# A helical minibinder and its interface with a CheW-like domain

The starting design is a 68-residue minibinder of four helices, modelled against a CheW-like domain-containing protein from Nitrospirota.

Target sequence: MLTEGEEIGRGEDRREMDVEAPEDQKNRRVATADRRHENNRQYATFFLDTHYLGVEVENVQEVFTAKAMTPVPLSDPMIAGLINLRGHIIMTIDLRRRLGFDDRPPEDEVMSIVVRTSDGPVNLLVDRIGDVIEVRPDLFESSPPTLESRLKASIDGVYKLEDSLLLALNTELASEVI

Starting design: MNEREIRERYRRRGIRLPRAYTLAPMVAEAIGPEERPAFREFVREAIEGNAGEPERANYREALREILR

In silico complex, binder last:
Amino acid sequence: MLTEGEEIGRGEDRREMDVEAPEDQKNRRVATADRRHENNRQYATFFLDTHYLGVEVENVQEVFTAKAMTPVPLSDPMIAGLINLRGHIIMTIDLRRRLGFDDRPPEDEVMSIVVRTSDGPVNLLVDRIGDVIEVRPDLFESSPPTLESRLKASIDGVYKLEDSLLLALNTELASEVI
Amino acid sequence: MNEREIRERYRRRGIRLPRAYTLAPMVAEAIGPEERPAFREFVREAIEGNAGEPERANYREALREILR
């Protein structure tokens, strides 16, 4: 009994594997699996009032609690001020005001998320930090028609998760203030 | 001078400033004498924080103009 026939069917099995059929098939199988994972996105999530929002993790530079801010007199109220983050002056946006929410209760803690934009980093004030999650692109949908106009205008759409709706914030649009 | 005008003035010199750096001159124009010392200190701290980064030389110059 030939161990070669038992092992592999030598010429036939090895050639198919070596001729790249196995490698091409492995690449295709890897590409198929990678295609699913390549398309998945990771979101850093947070809350504003009862809404669950997120930005892509690759755009998040830093998360922290309160930091002293320099007010900007005569600016739109959605501009909360300027901060100095390790020598870099960064504009801070009050997301509740930017997106049309009522102000947070004054005793509540506020969190900051610094995000990269095409015009440099911007700090966003949010109510609470959520988990970092991975979402499949096929869960993405256009904004529900019941969303308020300012909020809807600043998001790319929503991801329908098992028990919640994740609003995908557009950081470029959200950072556009007067 | 509004933020857009400040940004365009620098763009004509070949200088692109992040938005925060166009807001700082607006603060300088709007604040009163009582707030000015604290704001100037904020600006000085930012100049020093940018000092070790040659690519931020334009940012430092924009901030220095506020202190003049």

Helices 2, 3 and 4 of the binder sit against a largely hydrophobic patch of target strands. The binder's Ala20, Tyr21, Phe42, Ala46 and Leu63 gather around target Ile89, while its Leu23 rests on target Leu82 and Met91. Binder Val27, Ala30 and Phe39 meet the target loop carrying Thr70, Val72 and Pro73. Target Asp119 forms a salt bridge with binder Arg16 and a hydrogen bond with the backbone of binder Arg19.

All structures and outcomes here come from computation, and none from experiment. Each candidate is made from the running best and compared with it, beginning with the starting design.

## The central strands and the outlying first helix

Arg7→His + Ala20→Glu ranks far lower than the starting design. Binder Arg7, in helix 1, has no lasting contact with the target, whereas Ala20 nestles against target Ile89, Ile90 and Met91. The candidate cannot be placed reliably on the target. Burying a carboxylate among hydrophobic side chains would plausibly be costly, but the effects of the two mutations cannot be separated.

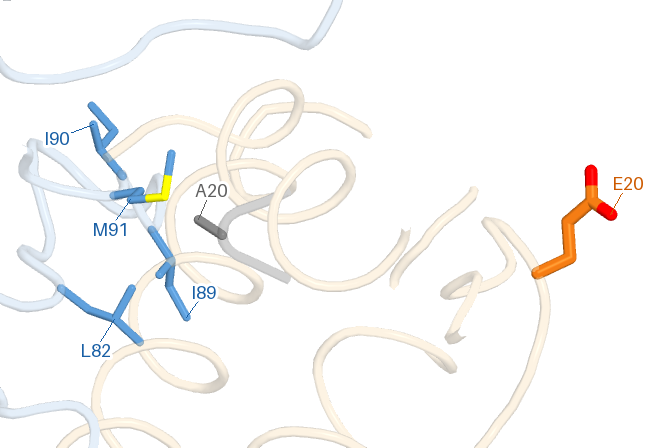
Ala20→Glu, overlaid on the earlier pose, with the old side chain gray, the new one orange, and target Leu82, Ile89, Ile90 and Met91 blue. Here and below, any dashes link polar atoms that lie close in one sampled model; a bond that most other predictions lack is treated as absent in the text.

Phe42→Tyr + Glu45→Trp is strongly disfavored by the calculation. In helix 3 of the binder, Phe42 lies against target Leu82, Ile83, Asn84 and Ile89, and Glu45 only grazes Asn84. No dependable pose emerges after the change. Either an added hydroxyl in a mostly nonpolar site or a bulky indole at its rim could be responsible.

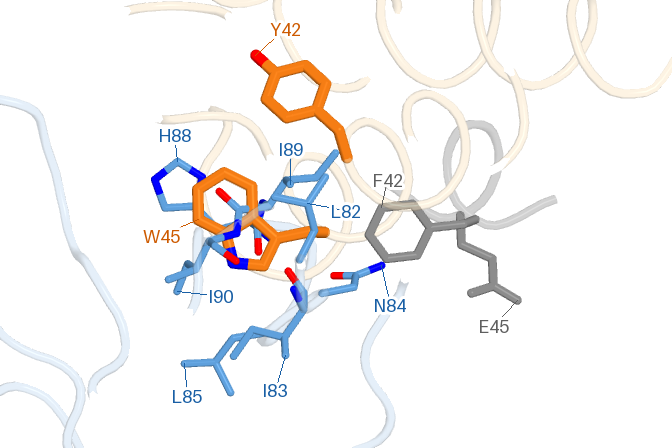
Phe42→Tyr + Glu45→Trp, overlaid on the earlier pose, near target Leu82, Ile83, Asn84 and Ile89.

Asn50→Val, on its own, ranks much lower. Binder Asn50 hydrogen-bonds to the backbone of target Gly87, and with valine the binder's placement becomes uncertain. Valine cannot make that bond, and it also branches close to its own backbone, which may crowd the target loop or strain helix 3.

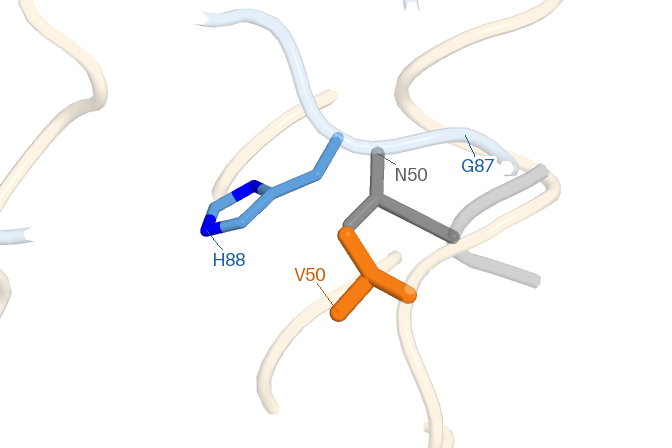
Asn50→Val, overlaid on the earlier pose, beside target Gly87 and His88.

Glu3→Trp + Phe42→Tyr falls far below the running best. Binder Glu3 makes no persistent target contact, Phe42 is central, and again there is no trustworthy pose. Since both candidates with Tyr42 fare badly, suspicion falls on its hydroxyl, although neither tests it alone.

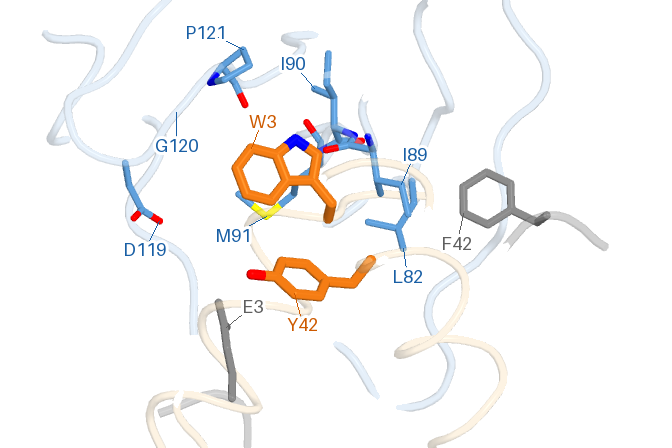
Glu3→Trp + Phe42→Tyr, overlaid on the earlier pose, with target residues including Leu82, Ile89, Met91 and Asp119.

Arg7→Phe is heavily disfavored. The original arginine has no regular partner on the target, yet replacing it leaves the complex without a convincing arrangement. The contacts do not explain this. It does show why Glu20 cannot take all the blame for the earlier pair, since binder position 7 is itself sensitive.

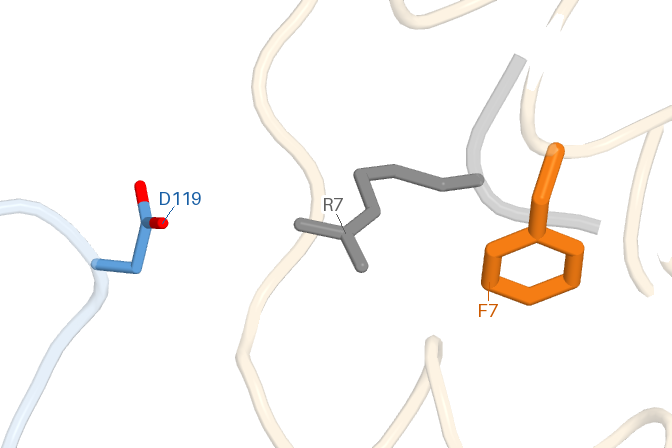
Arg7→Phe, shown with target Asp119.

## Around target His88, Ile89 and Asp119

Arg56→Tyr ranks far higher and becomes the running best. Both the old and the new side chain, in binder helix 4, lean on target His88, so the partner stays the same. A flat, fairly rigid aromatic ring may suit the histidine ring better than a flexible, charged arginine does. Tyr56 is carried forward.

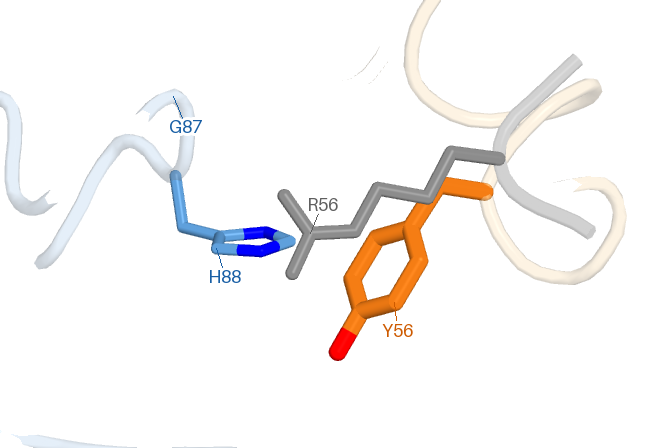
Arg56→Tyr next to target Gly87 and His88.

With Leu17→Ala + Tyr21→Leu, the design ranks much lower than the running best. Binder position 17 brushes target Asp119 both before and after. Tyr21, however, lies against target Ile89 and hydrogen-bonds to its backbone, while Leu21 keeps no stable contact. Binder Leu23 also loses touch with target Ile79.

Some contacts are gained: binder Ala46 and Asn50 settle against target Gly87, and binder Tyr59 bonds to the Ile89 backbone. These apparently fail to compensate. The loss of Tyr21 is a tempting explanation, but Ala17 may also contribute.

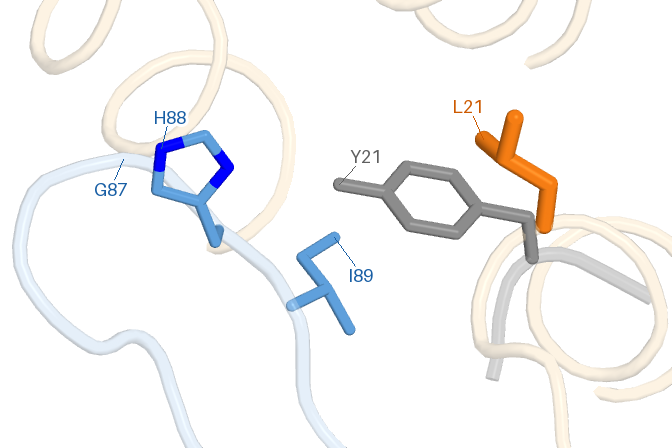
Tyr21→Leu beside target Gly87, His88 and Ile89.

Leu17→Gln is strongly disfavored by the calculation. This binder loop position loses its faint contact with target Asp119, and the pose shifts. Binder Arg19 gains a salt bridge to Asp119, while Phe42 and Ala46 pick up target Thr70 and Gly87, respectively. In exchange, the hydrogen bonds from Arg19's backbone to Asp119, from Arg19 to the target Val177 backbone, and from Tyr21 to the Ile89 backbone disappear. Leucine may therefore help position the loop and helix 2 despite hardly meeting the target.

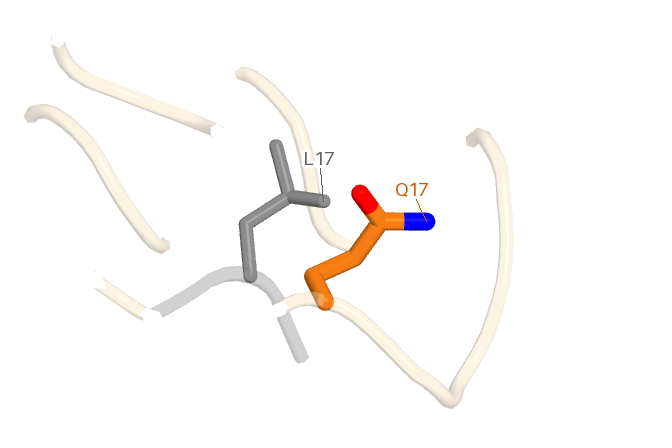
Leu17→Gln, with no target residue near enough to be drawn.

## Helix 2, from target Pro73 to the central strands

Ala30→Arg + Ala62→Leu ranks higher, and both mutations join Tyr56 in the running best. Binder Ala30 touches only target Pro73. Arg30 keeps that contact, extends to Leu74 and hydrogen-bonds to the Pro73 backbone, using a side chain that combines a long hydrocarbon stem with a polar tip. Binder position 62 makes no sustained contact in either form. Arg30 offers the visible explanation, but Leu62 could help within the binder's fold.

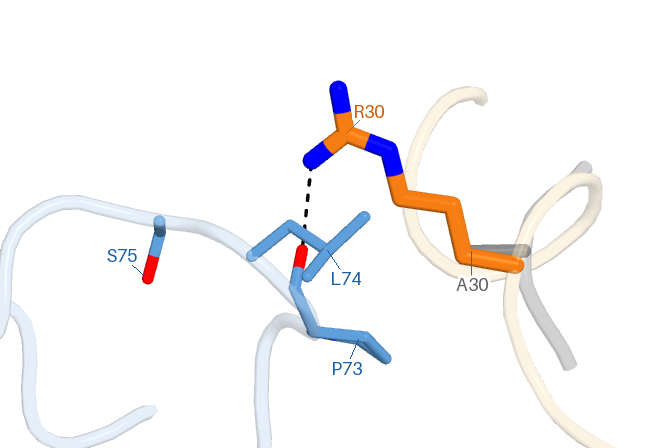
Ala30→Arg alongside target Pro73, Leu74 and Ser75.

Thr22→Ser drops the design far down the ranking. Neither residue at this binder position engages the target steadily, so the contacts give no reason. The missing methyl group might matter for the binder's internal packing.

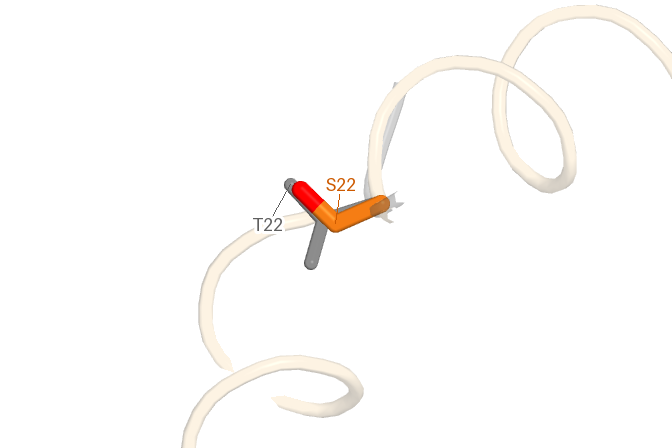
Thr22→Ser, with no target residue within drawing distance.

Ala20→Leu is disfavored by a wide margin. Binder Ala20 fits against target Ile89, Ile90 and Met91, while the leucine candidate finds no reliable pose. Leucine is hydrophobic like these partners, so its size is the likely trouble. A space with room for little more than a methyl group would also be consistent with the Glu20 candidate.

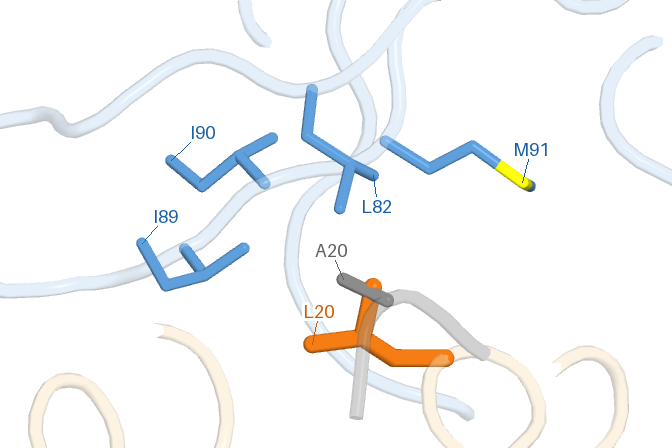
Ala20→Leu among target Leu82, Ile89, Ile90 and Met91.

## The target's Gly87 region and Thr70 loop

Asn50→Ser is favored by the calculation and is added to the running best. The hydrogen bond to the target Gly87 backbone gives way to simple packing against that residue, and binder Glu53 gains contact with target His88. The bond is thus dispensable here, which makes its loss a poor explanation for Val50. A small, unbranched side chain may let this part of the binder sit more snugly.

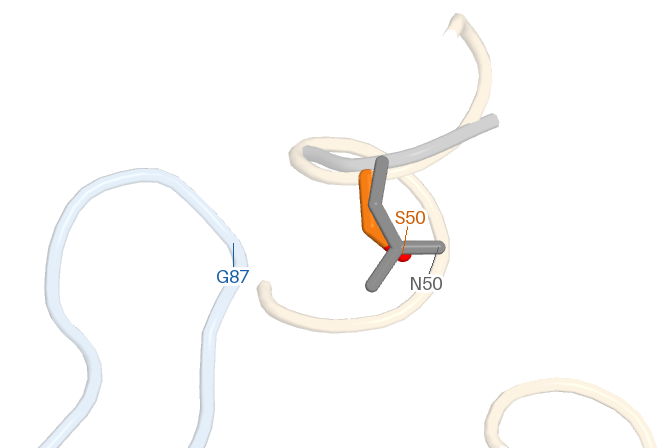
Asn50→Ser next to target Gly87.

Tyr21→His ranks far lower. Binder Tyr21 supplies both packing and a backbone hydrogen bond at target Ile89, and with histidine the docking is uncertain. Histidine is aromatic and can form hydrogen bonds, but it is shorter and more polar. Tyrosine's combination of ring and far-reaching hydroxyl seems to matter, as the Leu21 candidate also suggests.

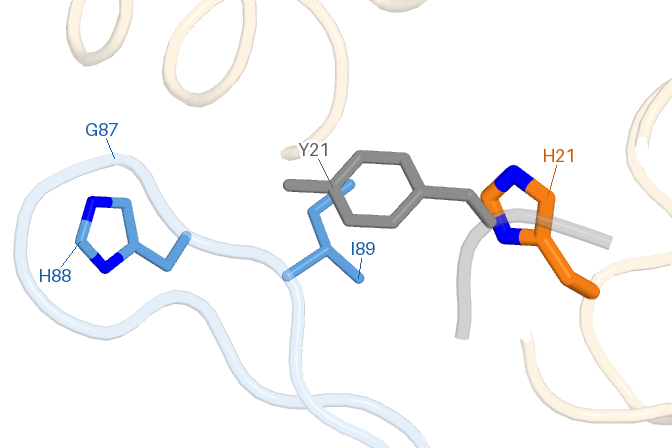
Tyr21→His, overlaid on the earlier pose, near target Gly87, His88 and Ile89.

Ser50→His is sharply disfavored. Binder Ser50 tucks against target Gly87, whereas histidine yields no well-defined complex. Limited room would account for the whole series at this position: serine does best, asparagine is tolerated, and branched valine and bulky histidine fare poorly.

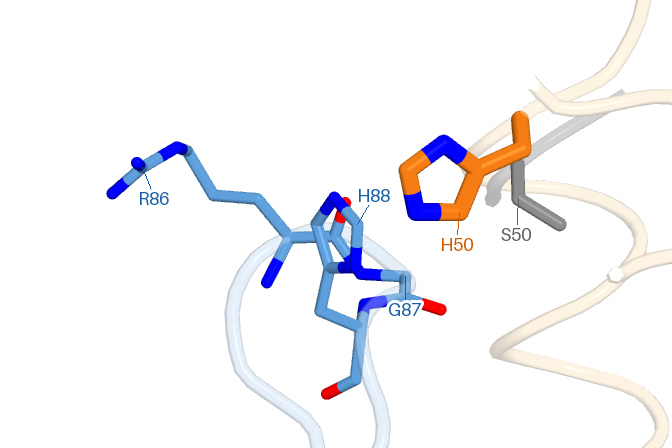
Ser50→His beside target Arg86, Gly87 and His88.

Phe39→Leu leaves the design ranked much lower. The binder's phenyl ring rests on target Thr70, which leucine scarcely reaches. The smaller side chain probably leaves this edge of the interface underfilled, so hydrophobic character alone appears insufficient.

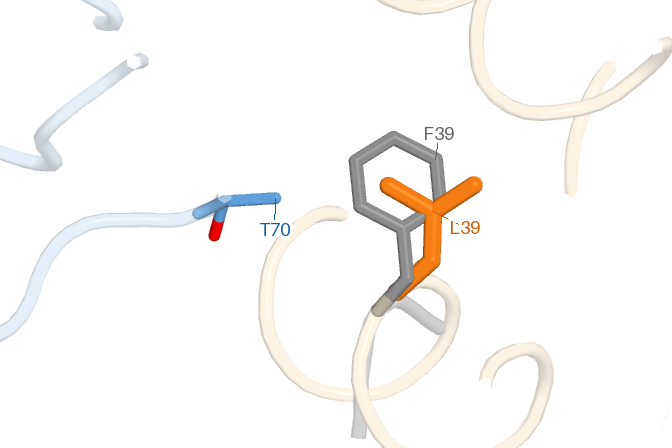
Phe39→Leu next to target Thr70.

## The interface as a whole

The overall best design carries Ala30→Arg + Asn50→Ser + Arg56→Tyr + Ala62→Leu. It ranks far higher than the start, and its interface is predicted with confidence.

Final design: MNEREIRERYRRRGIRLPRAYTLAPMVAERIGPEERPAFREFVREAIEGSAGEPEYANYRELLREILR

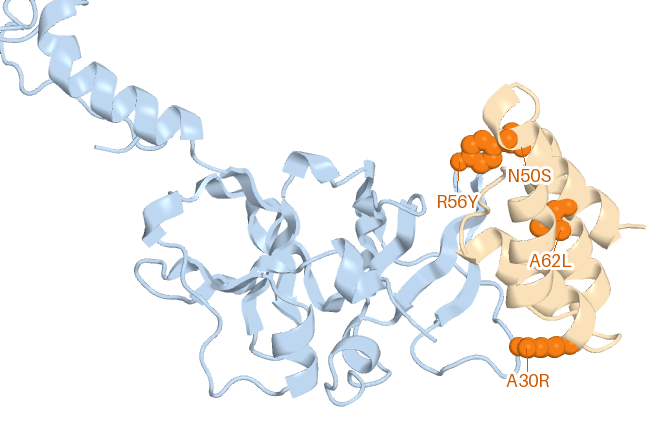
The final complex, with the target pale blue, the binder pale orange, and the side chains that differ from the start as orange spheres.

The predictions favor a closely fitted hydrophobic center over target Leu82, Ile89 and Met91. On the binder, this means a tiny alanine at 20, a tyrosine at 21 that reaches the Ile89 backbone, and probably an unsubstituted phenyl ring at 42. Binder Leu23, Ala46 and Leu63 complete the patch, and Arg16 and Arg19 provide polar links to target Asp119, although these positions are untested by mutation.

Around that center, the calculation prefers a small serine at binder position 50 against target Gly87, a tyrosine ring at 56 against His88, and a full-sized phenylalanine at 39 against Thr70. A long arginine at 30, reaching target Pro73 and Leu74, is favored in combination with binder Leu62.

For predicted binding, the changes to avoid are extra bulk at binder position 20, branching or a ring at 50, and shorter side chains at 21 or 39. The predictions also favor keeping binder Arg7, Leu17 and Thr22, where a single mutation can be very costly despite little or no direct contact with the target.